# A nanobody against a DUF721 domain-containing protein

The target is a DUF721 domain-containing protein from Actinomycetota.

Target sequence: MNREPEKINPNNNSLGINFKNSKKIENYITNSHYKWAEDVVAGPVLGDTLVVYVDNSRVKKIVQLDEQNLLINIEKNTKISLKNIDIQISNLKQ

Starting nanobody, numbered sequentially along the chain: DVQLVESGGGVVQPGGSLRLSCVASGYAVSLLLMGWYRQAPGKEREKVAHITNQGVLKYADSAKGRFTISRDESKNTVYLQMNSLRPEDTAAYYCRARRMLGLVYYWGQGTLVTVSS

Predicted complex (target, then binder):
Amino acid sequence: MNREPEKINPNNNSLGINFKNSKKIENYITNSHYKWAEDVVAGPVLGDTLVVYVDNSRVKKIVQLDEQNLLINIEKNTKISLKNIDIQISNLKQ
Amino acid sequence: DVQLVESGGGVVQPGGSLRLSCVASGYAVSLLLMGWYRQAPGKEREKVAHITNQGVLKYADSAKGRFTISRDESKNTVYLQMNSLRPEDTAAYYCRARRMLGLVYYWGQGTLVTVSS
């Protein structure tokens, strides 16, 4: 392991989260054509992985069906290359 | 904390119109992802309309052409204008908000819409 590229910088990347890329990708997804866009929370970008929070397995499956298309469209629209999407079921409702 | 209060529901004849209001407090509506949902008796809650932080409008198929979502930042309010109402639009209507990068959905208490002759 090299120098701790994830503790990288005083630029607040203390948990390996790329906040700049996270904001860009969330803004893209929120304003995208995906019919599920309002059913998810695009979470942090950790390295080459986007975390996406959903509140049930039905929404998880819908997002999974679009995963490859989403990765392509993220790169096309934000210039950010990701390797995969980690879809986590979380209790988002209050 | 974001708090949402809906109003504007009521009883109306088929073909009529109603305007629902959702007043937000605790956060500016221009920074919220907001939408309207409804739940008819015996049915699951469903999306009706959404407005994004950039003002992109999205509608369920059942609402297209009849309903309009809009936002008035000076009143911190989101509206749902419902025209050409049908009996199948009868439901409790709920406003939902989420902050950008937030993990929590905020819901209003709901307002009842009854469309009957």

All structures here are computed, and each change in binding reflects how a model rates the predicted interface, with nothing measured.

## CDR3 and CDR2 along the target's helix

We begin with R98Y/L103I, two substitutions in the nanobody's CDR3, and the design is expected to be a much weaker binder. In the starting baseline, R98 forms a salt bridge with the target's E26 and rests against its V41, while L103 packs on the target's V41, Y53 and L92. The variant cannot be placed with confidence, so we have no new contacts to read. Tyrosine gives up the positive charge and isoleucine moves a branch closer to the backbone, and either could be responsible.

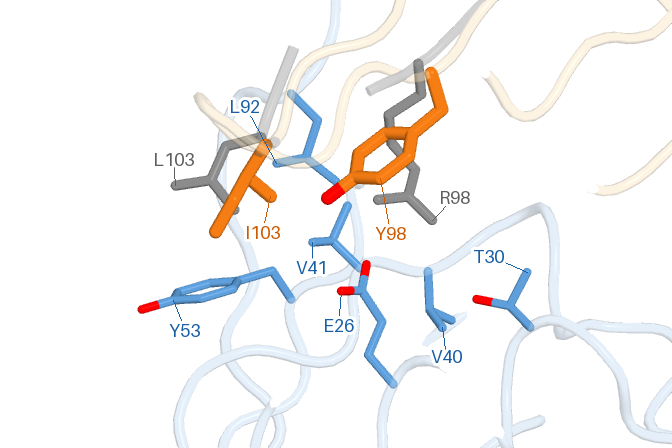
R98Y/L103I laid onto the baseline pose near target E26, V41, Y53 and L92, with old side chains in gray, new ones in orange and target residues in blue. Only one of the repeated predictions is pictured each time, with dashes for its possible hydrogen bonds; some don't hold up in repeat predictions, and the text doesn't count them.

Next comes R96M/M100N, also in CDR3, which is expected to hurt badly. The nanobody's R96 donates a hydrogen bond to the backbone of target E38, and M100 lies against target E26. Methionine has no side-chain donor to keep that bond, and asparagine is shorter and more polar than the residue it replaces. With no reliable pose, the lost bond is only a suspect.

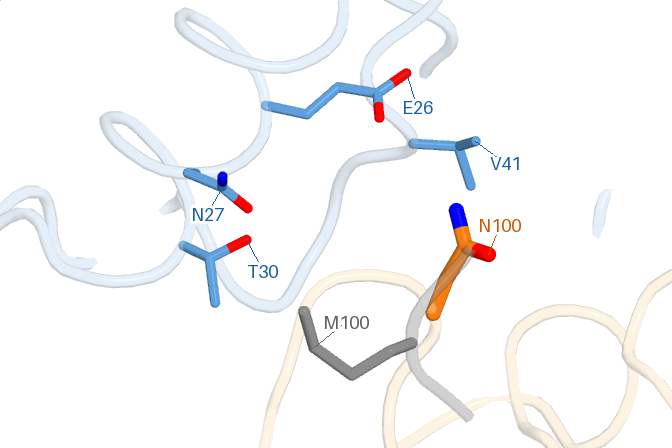
M100N with target E26, N27, T30 and V41.

T52K/R98L pairs a CDR2 substitution with one in CDR3, and we again expect a far weaker binder. The baseline's T52 sits against target T30 and N31 and hydrogen bonds to N31. A long lysine may not fit where that compact side chain does, and leucine at 98 cannot form the salt bridge to target E26. The model finds no convincing arrangement, and we cannot divide the blame.

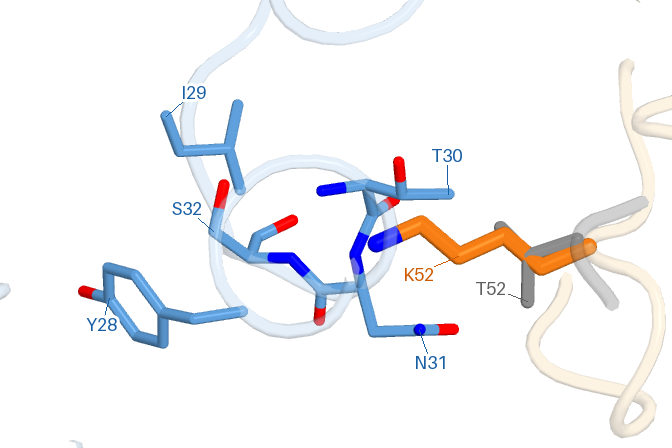
T52K laid onto the baseline pose beside target T30, N31 and S32.

With H50D/L101D, the expectation is a much weaker binder. H50, in CDR2, packs against target E38. L101, in CDR3, packs against target K23 and E26, and its backbone hydrogen bonds to E26. The variant's placement is uncertain, but each aspartate would sit beside a target glutamate, so charge repulsion is a reasonable guess.

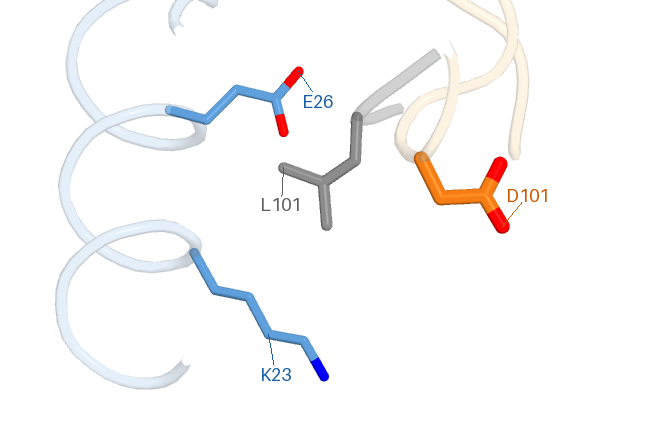
L101D laid onto the baseline pose next to target K23 and E26.

N53S, on its own in CDR2, is expected to hurt. The nanobody's asparagine hydrogen bonds to both N27 and N31 of the target, which lie about one helical turn apart. An amide can donate and accept through separate atoms, which suits it to bridging two partners. Serine gives no dependable pose, and its shorter reach probably cannot span the pair.

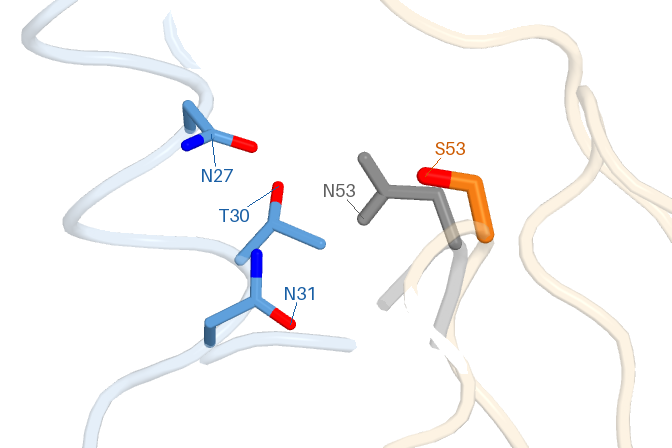
N53S laid onto the baseline pose, facing target N27, T30 and N31.

Now take L101I, which is expected to make a much weaker binder. Isoleucine is as large and about as hydrophobic as leucine, yet the model no longer settles on a complex. Its branch near the backbone may disturb the packing on target K23 and E26, or the loop shape that permits the backbone bond to E26. Hydrophobicity alone seems insufficient here.

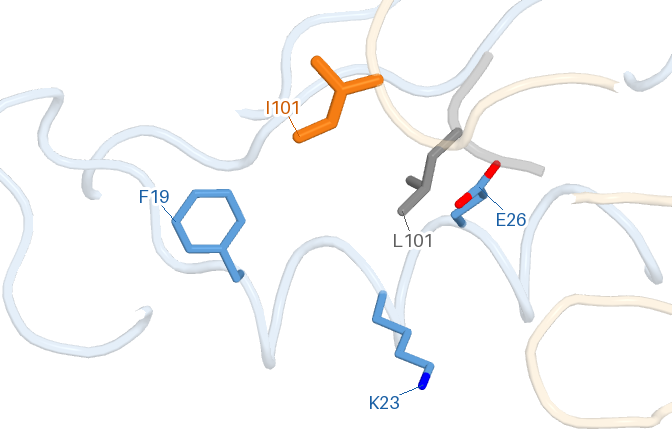
L101I with target F19, K23 and E26.

Q54E, in CDR2, is expected to give a stronger binder. Glutamate does what glutamine did, hydrogen bonding to target N27 and packing on N31. Elsewhere, the nanobody's K58 gains a bond to the backbone of target T30 and L103 reaches target P5, while Y105 loses its backbone bond with target L92. A carboxylate may be a better acceptor for the N27 amide, though the contacts do not clearly explain the gain. This design becomes the baseline.

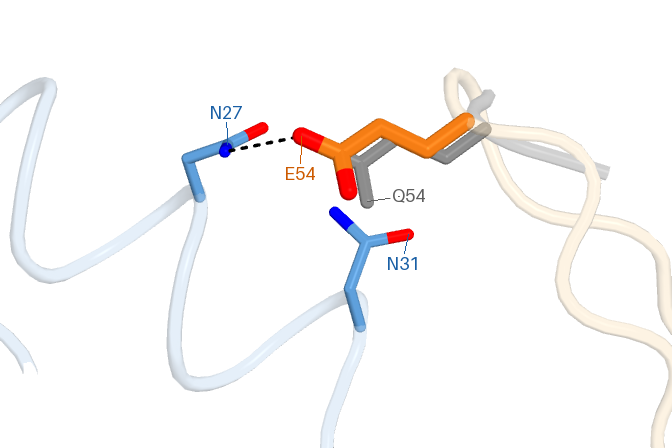
Q54E beside target N27 and N31.

## Side-chain size and shape in the three loops

On that background, M100R/L103W is expected to hurt severely. The baseline's M100 touches target E26 and N27, and L103 lies among target P5, V41, Y53 and L92. Arginine might seem a natural partner for E26, but no trustworthy pose emerges to show such a pairing. Tryptophan may be too bulky for the leucine's place, although the substitutions cannot be judged separately.

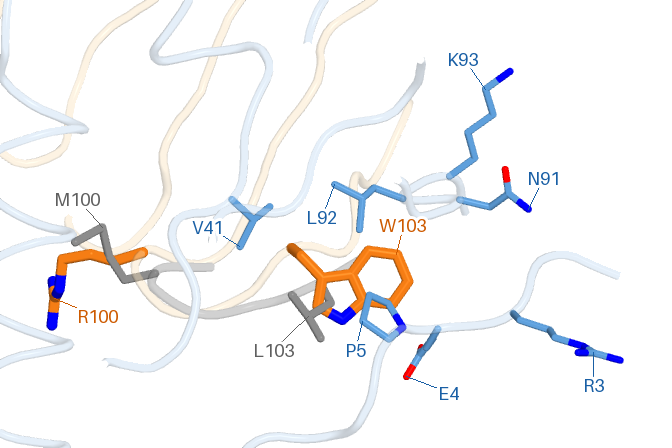
M100R/L103W laid onto the baseline pose, with target residues including P5, V41, L92 and K93.

For L33V/E54M, we expect a far weaker binder. L33, in CDR1, packs on target T30, and the shorter valine may fall short of it. Methionine at 54 keeps a long side chain but loses the oxygen atoms that can bond to target N27. Both explanations are inferred from the baseline, because the variant's position is unresolved.

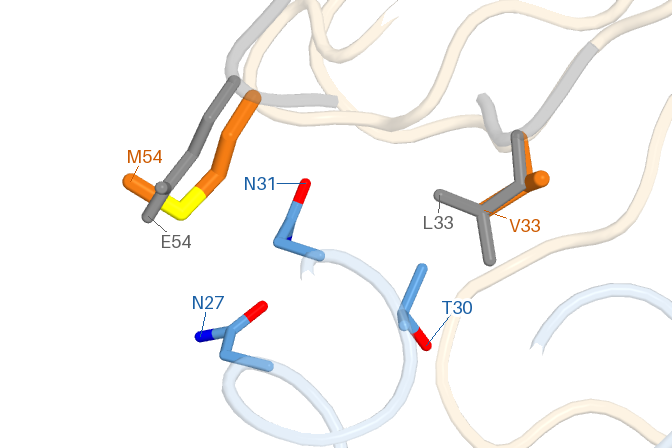
L33V/E54M with target N27, T30 and N31.

N53G is expected to hurt a great deal. Glycine removes the side chain that links target N27 and N31, and it also makes the nanobody's loop more flexible. Like serine, it yields no reliable complex, and its penalty is larger. That order fits the idea that this position needs a polar group with enough reach.

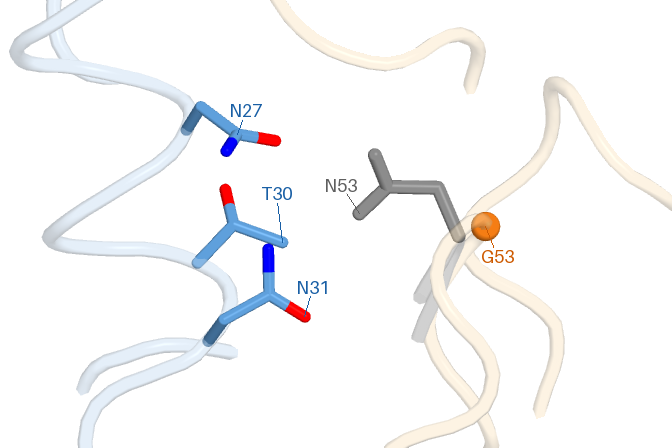
N53G laid onto the baseline pose near target N27, T30 and N31.

One position along, E54Y is expected to be a much weaker binder. The model cannot confidently dock it. Tyrosine can hydrogen bond, but its hydroxyl sits at the far end of a rigid ring. Glutamine and glutamate both reach target N27 while lying against N31, so the site seems to prefer their slimmer, flexible shape.

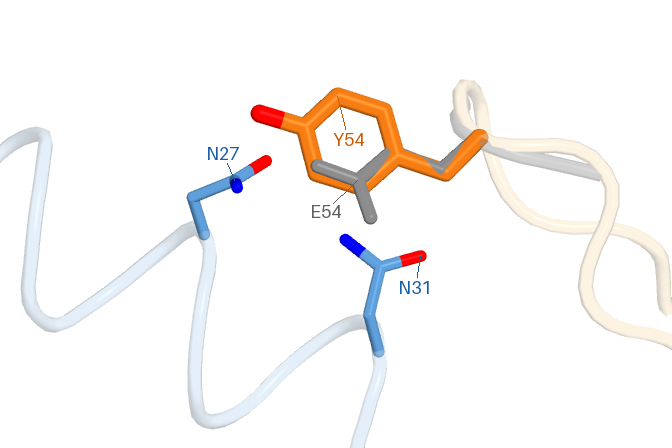
E54Y laid onto the baseline pose beside target N27 and N31.

T52S/E54Q is expected to make little difference. Serine keeps the hydrogen bond to target N31 but loses threonine's packing on T30. The restored glutamine gives up the bond to target N27, and instead packs on N31 and bonds to it through the backbone. Meanwhile the nanobody's K58 trades its bond to the target's T30 backbone for one to the Y34 backbone, and touches H33. These shifts may offset one another, and the baseline keeps T52 and E54.

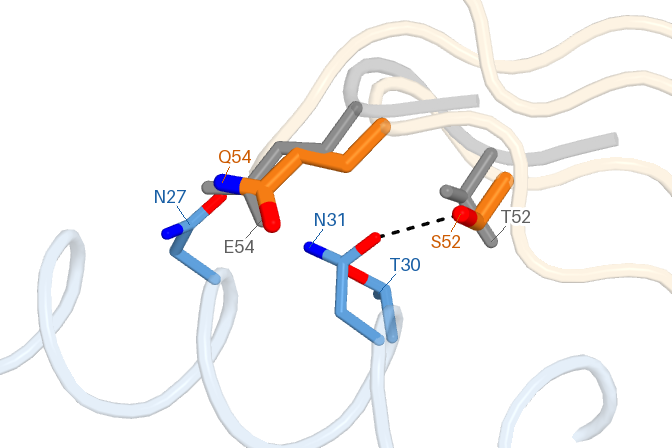
T52S/E54Q with target N27, T30 and N31.

## CDR3 and the target's C-terminal stretch

With R98K/Y105F, both in CDR3, the design is expected to be a stronger binder. Lysine preserves the salt bridge to target E26 and the packing on V41. Where tyrosine only packed on target L92, phenylalanine packs on both V41 and L92, and its backbone hydrogen bonds with the backbones of L92 and Q94. The nanobody's V104 also gains contact with target L92 and K93.

There are losses too: the nanobody's L101 stops packing on target E26, L103 leaves V41, and K58 drops its bond to the T30 backbone. Removing the hydroxyl may let the ring settle between two hydrophobic side chains, but the lysine could contribute as well. Both substitutions join E54 in the baseline.

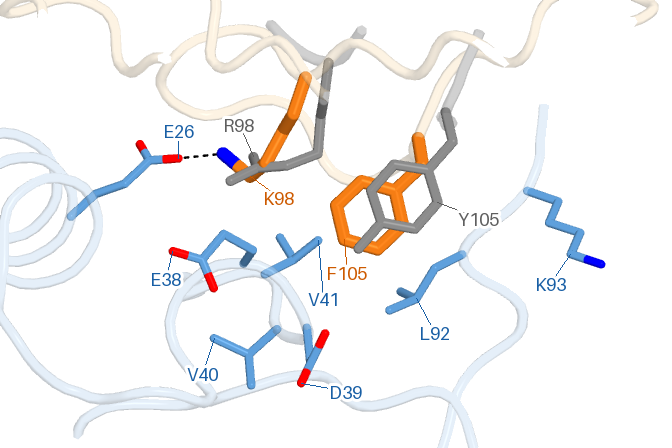
R98K/Y105F with target residues including E26, V41, L92 and K93.

N53V/R96E, across CDR2 and CDR3, is expected to hurt heavily. Valine cannot make the asparagine's hydrogen bonds to target N27 and N31. Glutamate cannot donate the arginine's bond to the backbone of target E38, and it brings negative charge toward an acidic patch. No credible pose remains, and either change might be enough to account for that.

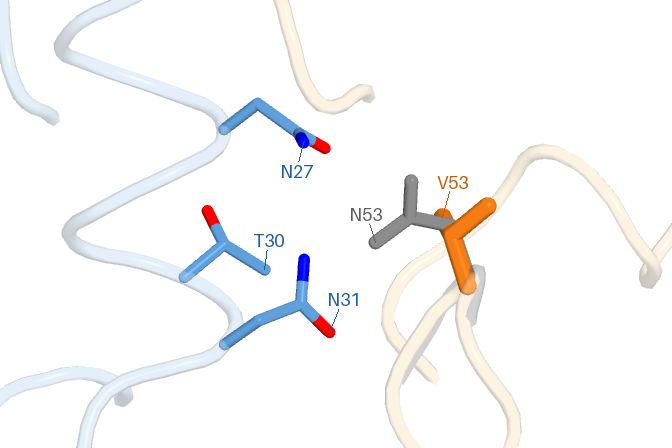
N53V laid onto the baseline pose, facing target N27, T30 and N31.

We turn to G102F in CDR3, where a much weaker binder is expected. The glycine only grazes target E26 and V41, so lost contacts explain little, and the variant has no well-defined placement. There may be no room for a ring, or the loop may need a backbone conformation that glycine adopts more easily.

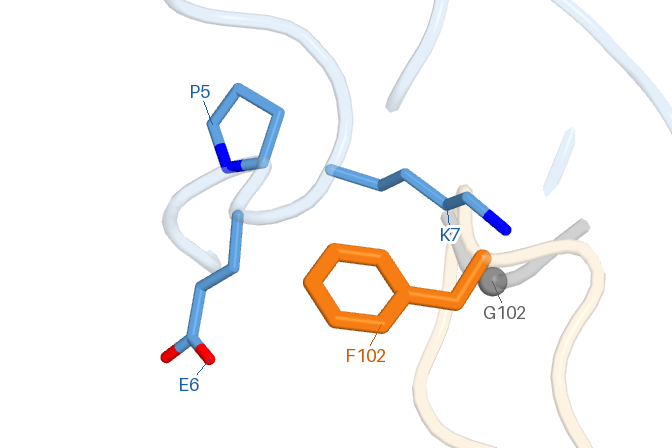
G102F with target P5, E6 and K7.

F105I is expected to hurt substantially. Isoleucine retains the packing and backbone bond with target L92, but loses the contact with V41 and the backbone bond with Q94. The nanobody's K98 also leaves target V41, and V104 leaves L92 and K93. Renewed packing of L101 on target E26 and of L103 on V41 apparently does not compensate. Since tyrosine and phenylalanine both appear in better-rated designs, a flat aromatic ring seems to suit this site.

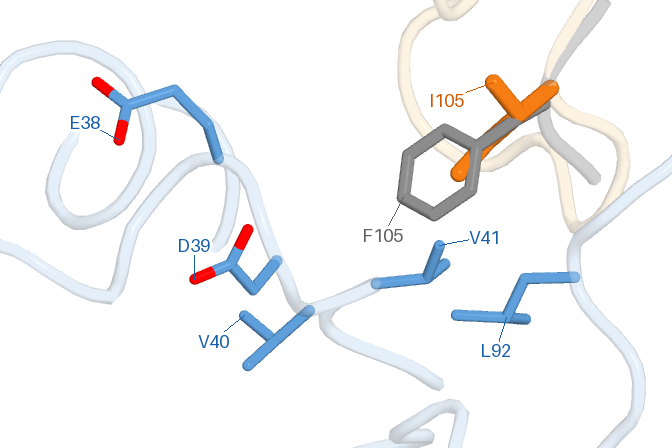
F105I with target residues including V40, V41 and L92.

M100P/V104G, again in CDR3, is expected to help. The baseline's M100 packs on target E26 and N27, whereas proline just brushes E26. V104 packs on target L92, K93 and Q94, whereas glycine only skims V41, L92 and Q94. Both positions lose contact, so direct packing does not explain the gain. Proline restricts the backbone and glycine frees it, and together they may favor a loop shape that presents the neighboring residues well. Both are carried forward.

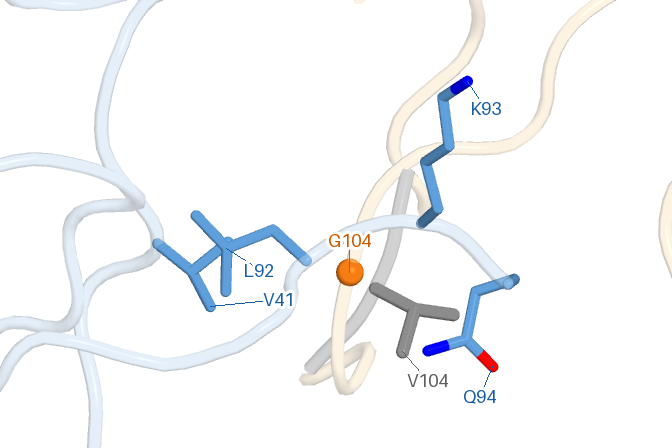
V104G with target V41, L92, K93 and Q94.

## What this target wants from a binder

The best design carries Q54E/R98K/M100P/V104G/Y105F. It has a confidently predicted interface and is expected to be a much stronger binder than the starting nanobody.

Its sequence is: DVQLVESGGGVVQPGGSLRLSCVASGYAVSLLLMGWYRQAPGKEREKVAHITNEGVLKYADSAKGRFTISRDESKNTVYLQMNSLRPEDTAAYYCRAKRPLGLGFYWGQGTLVTVSS

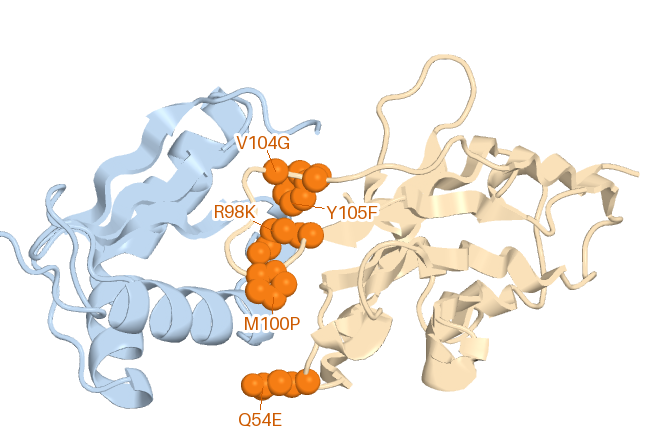
The whole final complex, with the target in pale blue, the nanobody in pale orange and the side chains that differ from the start as orange spheres.

Along the target's helix, the predictions favor well-fitted polar groups in CDR2: a small hydroxyl at 52 for target N31, asparagine at 53 to bridge N27 and N31, and glutamate at 54 for N27, with glutamine tolerated. On the same helix, they favor a positive charge at nanobody position 98 for target E26, and leucine at 101 against target K23.

Around the target's acidic E38 and D39, the modelled interface relies on basic side chains. The nanobody's K47 forms salt bridges with both, K58 pairs with E38, and R96 bonds to the E38 backbone, while L33 and H50 pack alongside. None of these is changed alone, so their individual importance is uncertain.

At target V41 and L92, the predictions favor an aromatic residue at nanobody position 105, with phenylalanine in the best design and its backbone paired with target L92 and Q94. The nanobody's Y106 and W107 add packing on target Q94 and K93. Proline at 100 and glycine at 104 are favored as a pair, despite making little contact.

The predictions argue against shortening the side chain at nanobody position 53, placing a bulky ring at 54 or 102, and using isoleucine at 101 or 105. More tentatively, since the evidence comes from paired substitutions, they also argue against removing the positive charges at 96 and 98 or placing acidic side chains beside the target's E26 and E38.